Side-chain changes in a nanobody modelled against a Terriglobia PepSY domain

The target, a PepSY domain-containing protein from Terriglobia, poses a problem of mixed chemistry. Its site combines a glutamate-rich strand, with exposed backbone and a few nonpolar side chains, and a neighbouring helix that carries lysines. A binder must accommodate both kinds of charge and replace the water it strips from polar groups. All structures and effects on binding reported here come from computation, not experiment.

Target sequence: MIDVKQAVQIAKAKAIEILEKNSSTLEEIEREMYKGRDVWFITLSVPRDVEELPVMARLSADPLQYKRFLIDAETGELAAIQLRETASR

Starting nanobody (VHH, 117 residues): DVQLVESGGGVVQPGGSLRLSCVASGYTFGNNAAGWYRQAPGKEREKVAHISSRGFTEYADSAKGRFTISRDESKNTVYLQMNSLRPEDTAAYYCRAFDDSKHELYWGQGTLVTVSS

The two are predicted to dock like this:
């Protein structure tokens, strides 16, 4: 069993390890059943790589991307990383 | 000894407005993300509004266009302005805060909103 603090720590470590993002900010925490597993949904914001955008789009781009880390609440295993797209405004 | 205290709930007629406040003690919202959630009797909790660490807002479809989340750092307070209230908005409303530095979730006791004639 892992608690919320452990789940956030795992998610931030996975952001570094898998996404190569050394800077991340906690945005949202939920705990839900996912495919029969009790799962922590940890949403982190990470810096967007604006070099991948057209020059004009860079001026209006949200500087952050939002990633949801699905952490098994019993084992601490990372089950998935999801892109969380927010509705504009 | 972190506390989030919601206030501003009450009984209001359909079409009315309420502003909920969430004041933190032992914790500073700062630029941490926060949200408003509600739970009606016999129903599951649902997210109503969220404000991100950078101030971007997101709303449930049921609240979009009627509710506005905001924060005032100088008062260490997060607000939910609720307009055009409907009977289905009747619920206990909860503020939640997501502490990035301590990796913690905080939530309060809730404030009851009742929309009826």
């Amino acid at each position: 069993m892992i608690d919320v603090k452990q789940a956030v720590q795992i998610a931030k470590a996975k952001a570094i390890e898998i996404l190569e993002k050394n800077s991340s900010t906690l945005e949202e925490i939920e705990r839900e059943m996912y495919k029969g597993r009790d799962v922590w949904f940890i949403t982190l914001s990470v810096p967007r790589d604006v070099e991948e955008l057209p020059v004009m789009a860079r001026l209006s781009a949200d500087p952050l991307q939002y990633k949801r880390f699905l952490i098994d609440a019993e084992t601490g295993e990372l089950a998935a990383i999801q892109l969380r797209e927010t509705a504009s405004r | 000894d972190v506390q989030l205290v919601e206030s501003g709930g009450g009984v209001v007629q359909p079409g009315g407005s309420l502003r909920l406040s969430c004041v933190a003690s032992g914790y500073t919202f700062g630029n941490n993300a926060a949200g408003w959630y509600r739970q009606a009797p016999g129903k599951e909790r649902e997210k109503v509004a969220h404000i991100s660490s950078r101030g971007f807002t997101e709303y449930a479809d049921s609240a979009k266009g009627r509710f506005t989340i905001s924060r005032d750092e100088s008062k260490n307070t997060v607000y939910l302005q609720m307009n055009s209230l409907r009977p289905e908005d009747t619920a206990a409303y909860y503020c939640r805060a997501f502490d990035d530095s301590k990796h913690e979730l905080y939530w309060g006791q809730g404030t009851l909103v009742t929309v009826s004639s």

Numbering runs sequentially along each chain and follows no antibody scheme. Residues belong to the binder unless assigned to the target. Each variant is built on and compared with the parent sequence, the best design up to that point.

(1) F98→T changes a CDR3 ring that lies along target L26, E27, E28 and I29. The variant is predicted to engage the target about as tightly as the parent, which is retained. Threonine touches target L26 and I29 and hydrogen-bonds to the L26 backbone, perhaps offsetting the reduced packing and the hydrogen bonds lost at Y37 and H50.

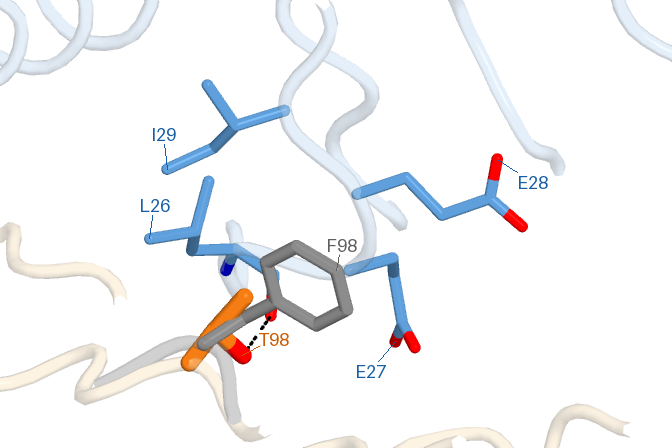
F98→T beside target L26 to I29, with the old side chain gray, the new one orange and target residues blue. Each close-up shows one of several predicted models, with close polar atoms joined by dashes; the text follows the consensus of the predictions, so the two can differ.

(2) R96→K alters a CDR3 residue that forms a salt bridge with target E30. According to the structural model, the change increases binding, and the variant becomes the parent sequence. Lysine keeps the bridge and adds a hydrogen bond to the backbone of target I29. Its compact charged tip probably suits a spot where both partners lie close together.

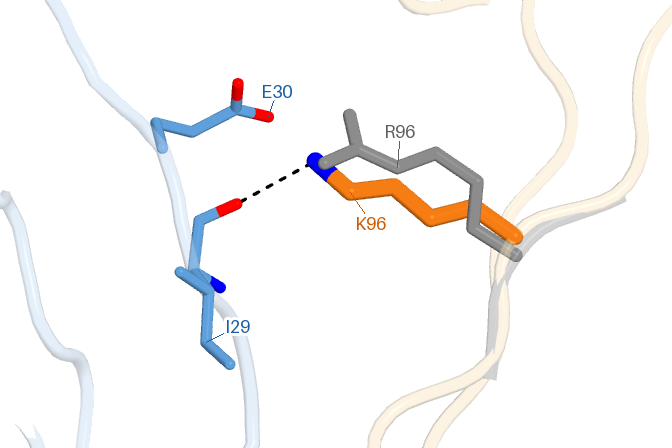
R96→K beside target I29 and E30.

(3) F98→Y and D99→F change the CDR3 ring on target L26 to I29 and an adjacent aspartate that only grazes target L26. The modelled interface is plausibly far less stable, and neither change is kept. No reliable pose emerges, so the cause is uncertain. Replacing a small charged residue with a ring is the more drastic step and may disturb the loop.

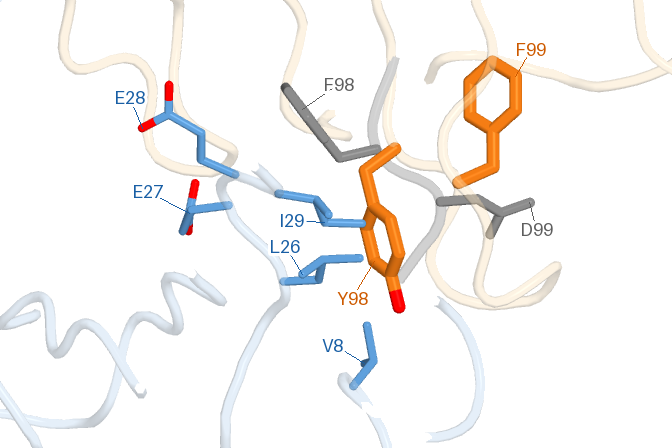
F98→Y and D99→F overlaid on the parent pose, near target V8 and L26 to I29.

(4) F56→N replaces a CDR2 ring resting on target D62 and R89, while H103→L replaces a CDR3 histidine lying against target helix residues K5, V8 and K12. Modelling suggests that the binder loses much of its affinity, and the parent stands. The variant cannot be placed with confidence, and the loss cannot be assigned to either ring.

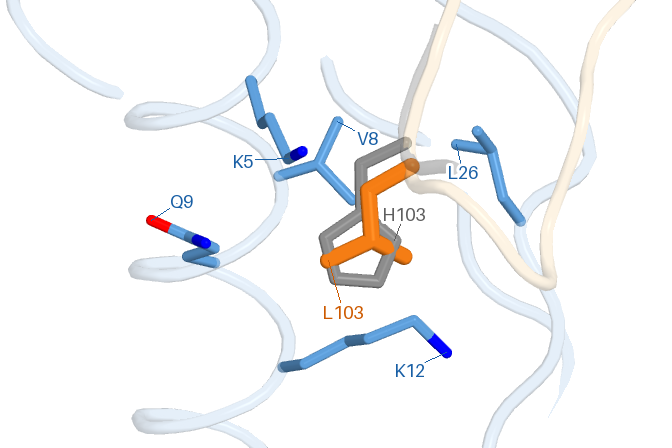
H103→L beside target K5, V8, Q9, K12 and L26.

(5) A33→R enlarges a CDR1 residue that touches target E27. D100→I removes a CDR3 carboxylate that pairs with target K12, from a residue that also contacts target T25 and L26 and hydrogen-bonds to the L26 backbone. The pair is a large predicted setback for binding and is discarded. Without a dependable pose, crowding by arginine and loss of the aspartate's polar bonds both remain possible explanations.

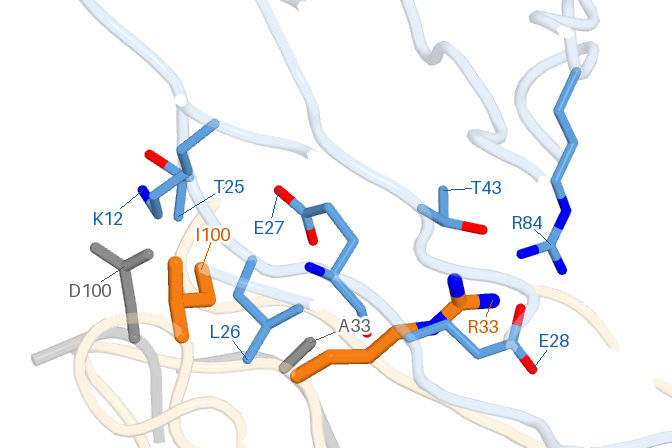
A33→R and D100→I overlaid on the parent pose, near target K12 and T25 to E28.

(6) F98→S and D100→F remove the ring on the target strand and the aspartate paired with target K12. The binder bearing both is expected to engage the target far less tightly, so the parent remains. Its position is unresolved. Since a small polar residue is tolerated at 98 in variant 1, suspicion falls mainly on position 100.

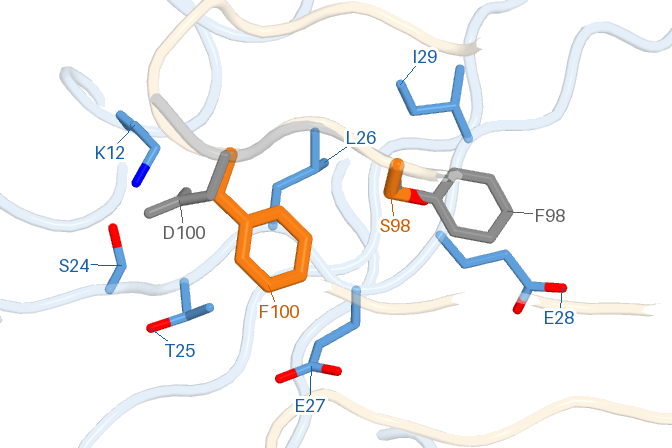
F98→S and D100→F overlaid on the parent pose, near target K12 and S24 to I29.

(7) T57→H changes a CDR2 residue in marginal contact with target S88 and R89. In the structural model, binding is essentially unaffected, and the change is not adopted. H57 bonds to target S88 through its own backbone, and F56 gains contact with that serine. These contacts near the end of the target chain may be too mobile to add much.

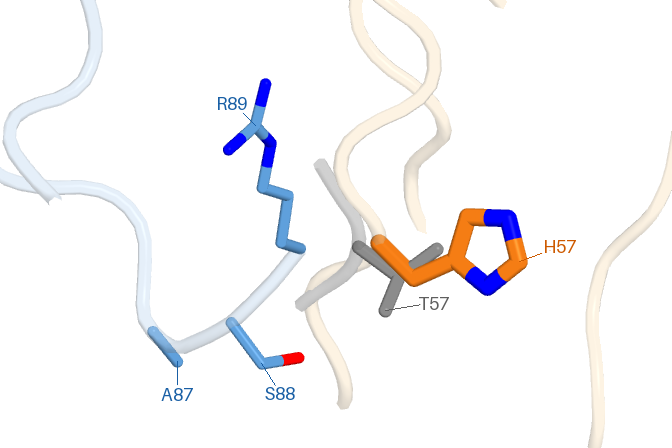
T57→H beside target A87, S88 and R89.

(8) H50→R and E58→L both lie in CDR2. H50 hydrogen-bonds to the backbone of target E27, while E58 pairs with target R84, touches target A87 and sits near the like-charged target E28. The computed interface is plausibly less stable, and the parent is kept. R50 forms a salt bridge with target E27, and L58 rests on target T86 and A87. K47 gains a bridge to target E30, but Y37 and K96 lose their bonds to it, so the new charge pairs apparently fail to repay those displaced.

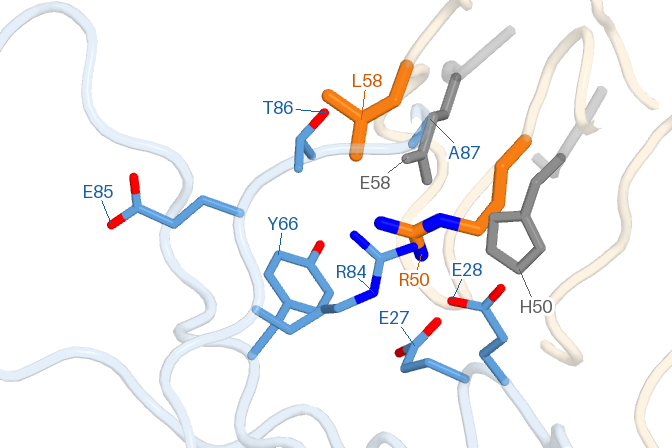
H50→R and E58→L near target E27, E28, Y66 and R84 to A87.

(9) E58→G alone removes the side chain paired with target R84. Modelling suggests that the binder retains its affinity, and the parent is unchanged. Glycine just brushes target S88, K47 bonds to the target A87 backbone, and K96 switches from target E30 to E28. Relief of the repulsion with target E28 may balance the lost bridge.

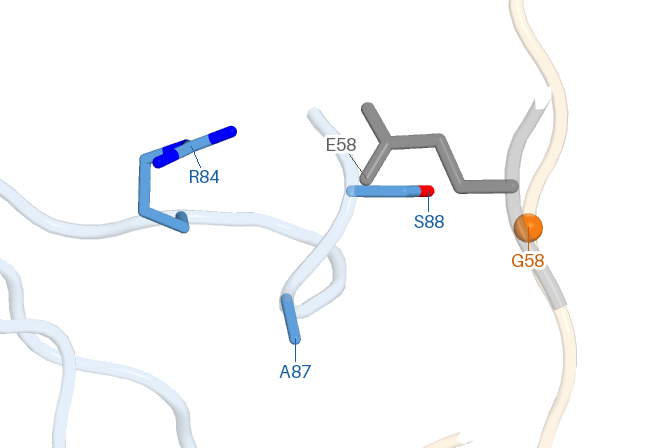
E58→G beside target R84, A87 and S88.

(10) A33→H and F98→S enlarge the CDR1 residue against target E27 and shrink the CDR3 residue on the same strand. Together they are a severe setback for predicted binding and are dropped. No credible complex results. As in variant 5, position 33 may lack room, but neither variant tests it alone.

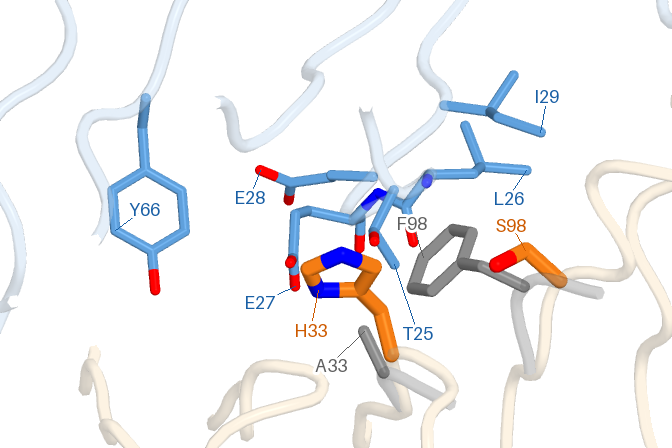
A33→H and F98→S overlaid on the parent pose, near target T25 to I29 and Y66.

(11) S52→T and F56→I change a CDR2 serine that skims target E27 and Y66 and the ring on target D62 and R89. This binder is predicted to engage the target about as tightly as the parent, which stays. Both new residues make only glancing contacts, and Y37 gains packing against target E30. The ring at 56 therefore seems dispensable.

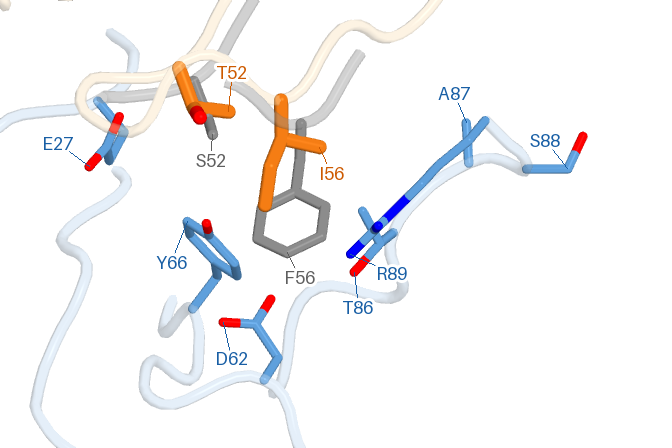
S52→T and F56→I near target E27, D62, Y66 and R89.

(12) S53→K replaces a CDR2 serine that hydrogen-bonds to target E27 through both side chain and backbone, and F98→I replaces the ring on the strand. According to the model, the pair decreases binding, and it is not carried forward. I98 touches the same target residues as before. K53 reaches target T25 but keeps only the backbone bond to target E27. Y37 and K96 also release target E30, with K96 turning to target E28. The lost polar bonds are a likely cost.

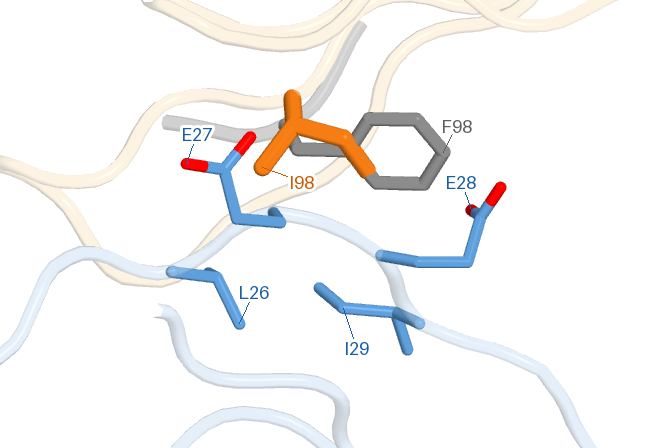
F98→I beside target L26 to I29.

(13) D100→A alone removes the carboxylate that pairs with target K12 beside the L26 backbone. The predicted interface is plausibly much less stable, and aspartate is retained. The model finds no convincing pose. Because alanine adds no bulk, the aspartate's polar bonds appear essential, which could also account for variants 5 and 6.

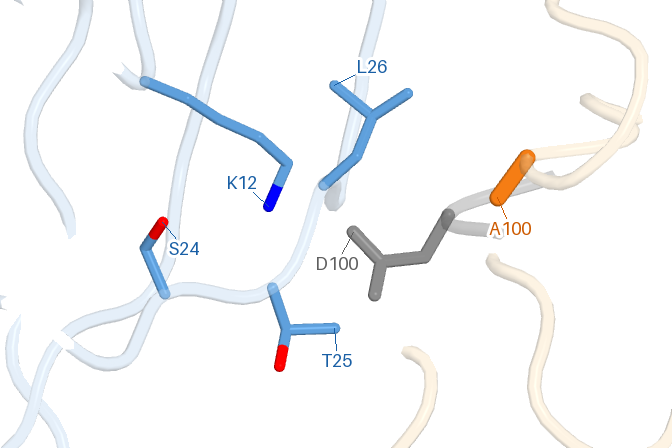
D100→A beside target K12, S24, T25 and L26.

(14) F56→Q replaces the CDR2 ring on target D62 and R89, and E104→A trims a CDR3 glutamate that in the parent only grazes target K5, L26 and I29. Modelling suggests that the binder gains affinity, and this variant becomes the parent sequence. Q56 hydrogen-bonds to target Y66, A104 makes little contact, and H103 now also touches target Q9. An amide may suit this polar edge, and the smaller neighbour may let H103 settle, but the contributions are not separated.

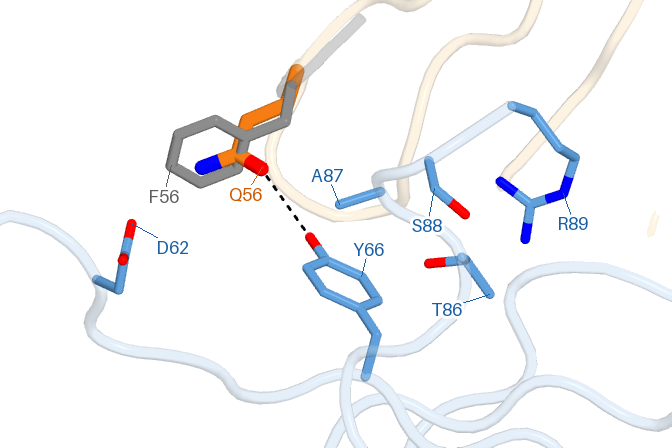
F56→Q near target D62, Y66 and T86 to R89.

(15) K96→R restores arginine where lysine binds target E30 and the I29 backbone, and H103→T removes the ring against target K5, V8, Q9 and K12. The combination is a major predicted setback and is rejected. No trustworthy pose is obtained. Since the starting design does dock with arginine, loss of the histidine is the likelier main cause.

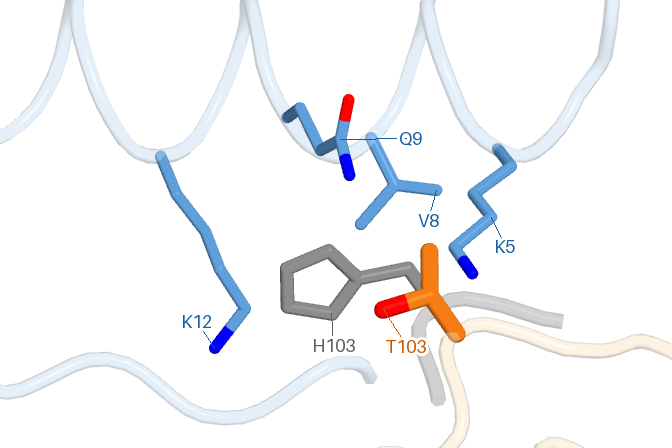
H103→T beside target K5, V8, Q9 and K12.

(16) R54→V changes a CDR2 residue resting on target L64, and F98→Y adds a hydroxyl to the ring on the strand. The binder bearing both is predicted to engage the target more tightly and becomes the parent sequence. Both positions keep the same partners, so the contacts do not explain the gain, although valine is a natural match for leucine. The tolerance of tyrosine here points to D99→F as the problem in variant 3.

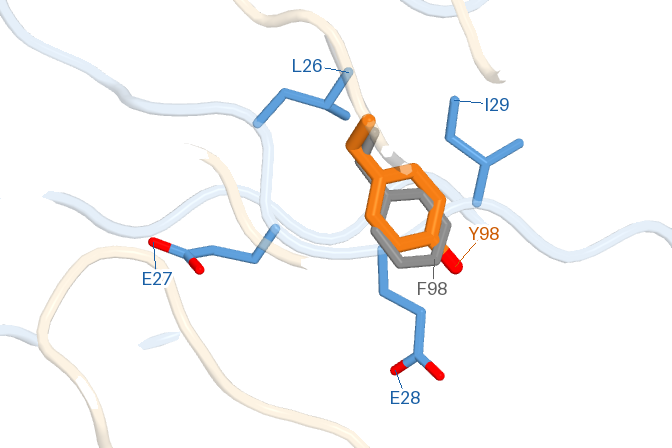
F98→Y beside target L26 to I29.

(17) S53→G removes the CDR2 hydroxyl that bonds to target E27. According to the structural model, binding decreases sharply, and serine stays. The backbone bond to target E27 survives, which implicates the missing side-chain bond, perhaps together with greater loop flexibility.

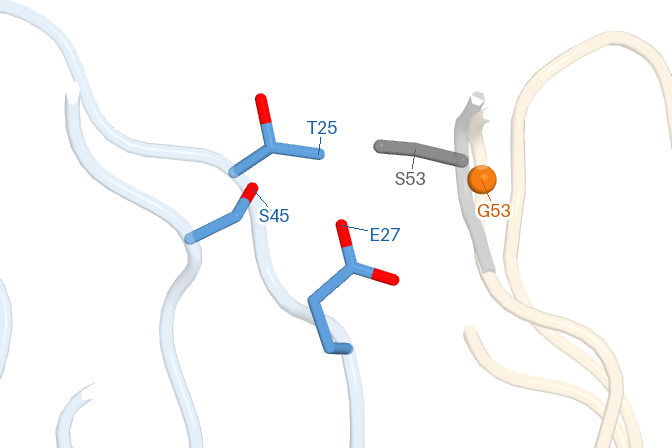
S53→G beside target T25, E27 and S45.

(18) S53→L and H103→F put nonpolar side chains in place of the serine on target E27 and the histidine on the target helix. The computed interface is plausibly far less stable, and both are discarded. The binder has no well-defined placement. Losing the serine hydroxyl could suffice, so the effect of phenylalanine remains unknown.

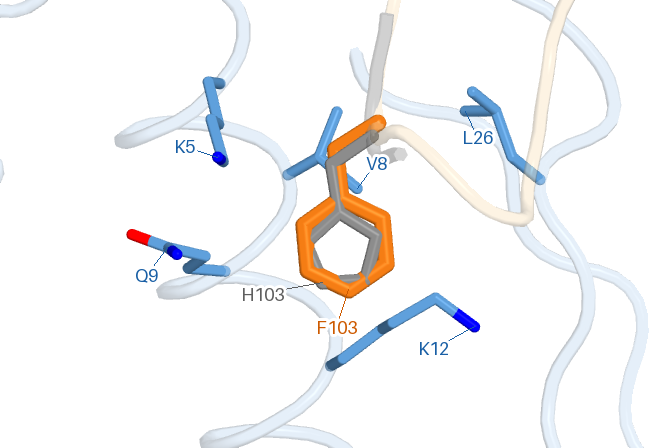
H103→F beside target K5, V8, Q9, K12 and L26.

(19) S53→Y exchanges the serine bonded to target E27 for a much larger hydroxyl-bearing residue. Modelling suggests a large loss of affinity, and the parent is retained. Tyrosine rests on target T25 and keeps only the backbone bond to target E27, while H50 loses contact with target E28. The hydroxyl apparently must sit close to the backbone to reach the glutamate.

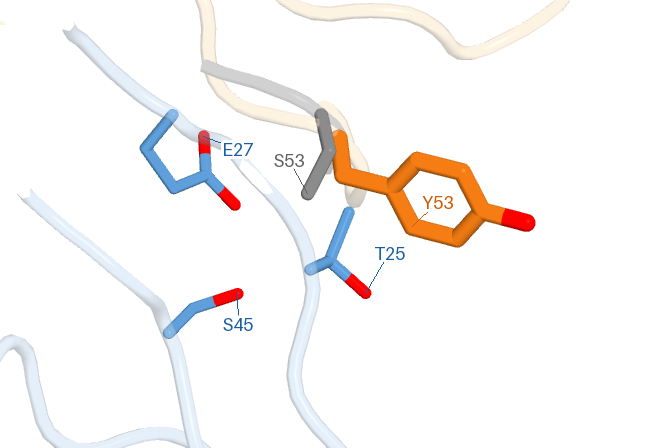
S53→Y beside target T25, E27 and S45.

The best design overall is variant 16, which carries R54→V, F56→Q, R96→K, F98→Y and E104→A. Its predicted binding is far better than that of the starting nanobody, and its modelled interface is moderately confident.

Final sequence: DVQLVESGGGVVQPGGSLRLSCVASGYTFGNNAAGWYRQAPGKEREKVAHISSVGQTEYADSAKGRFTISRDESKNTVYLQMNSLRPEDTAAYYCKAYDDSKHALYWGQGTLVTVSS

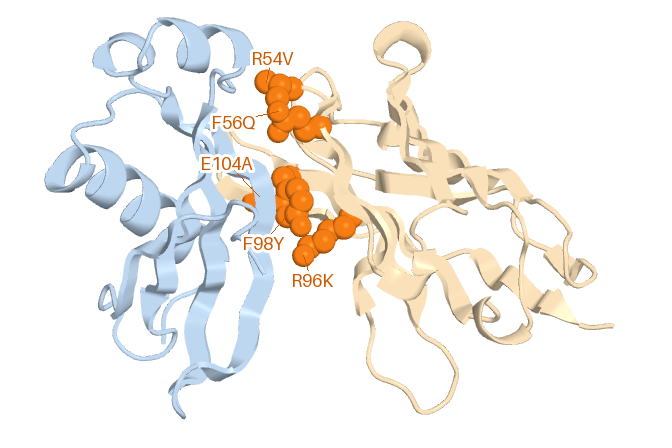
The final complex, with the target pale blue, the binder pale orange and side chains that differ from the start as orange spheres.

The predictions favor a binder that meets the target strand from L26 to E30 with precisely placed polar groups. Single changes support aspartate at 100 for target K12 and the L26 backbone, serine at 53 for target E27, and lysine at 96 for target E30 and the I29 backbone. Position 98 covers the strand and accepts phenylalanine, tyrosine or threonine. Glutamine at 56 near target Y66, valine at 54 on target L64 and alanine at 104 are favored, though only as members of paired changes. Positions 52, 57 and 58 appear more permissive.

The models argue most clearly against nonpolar residues at 100 and against either deleting or enlarging the side chain at 53. On weaker evidence from combined changes, they favor keeping histidine at 103 against the target helix and at 50 against the strand, keeping position 33 small, and avoiding a bulky ring at 99.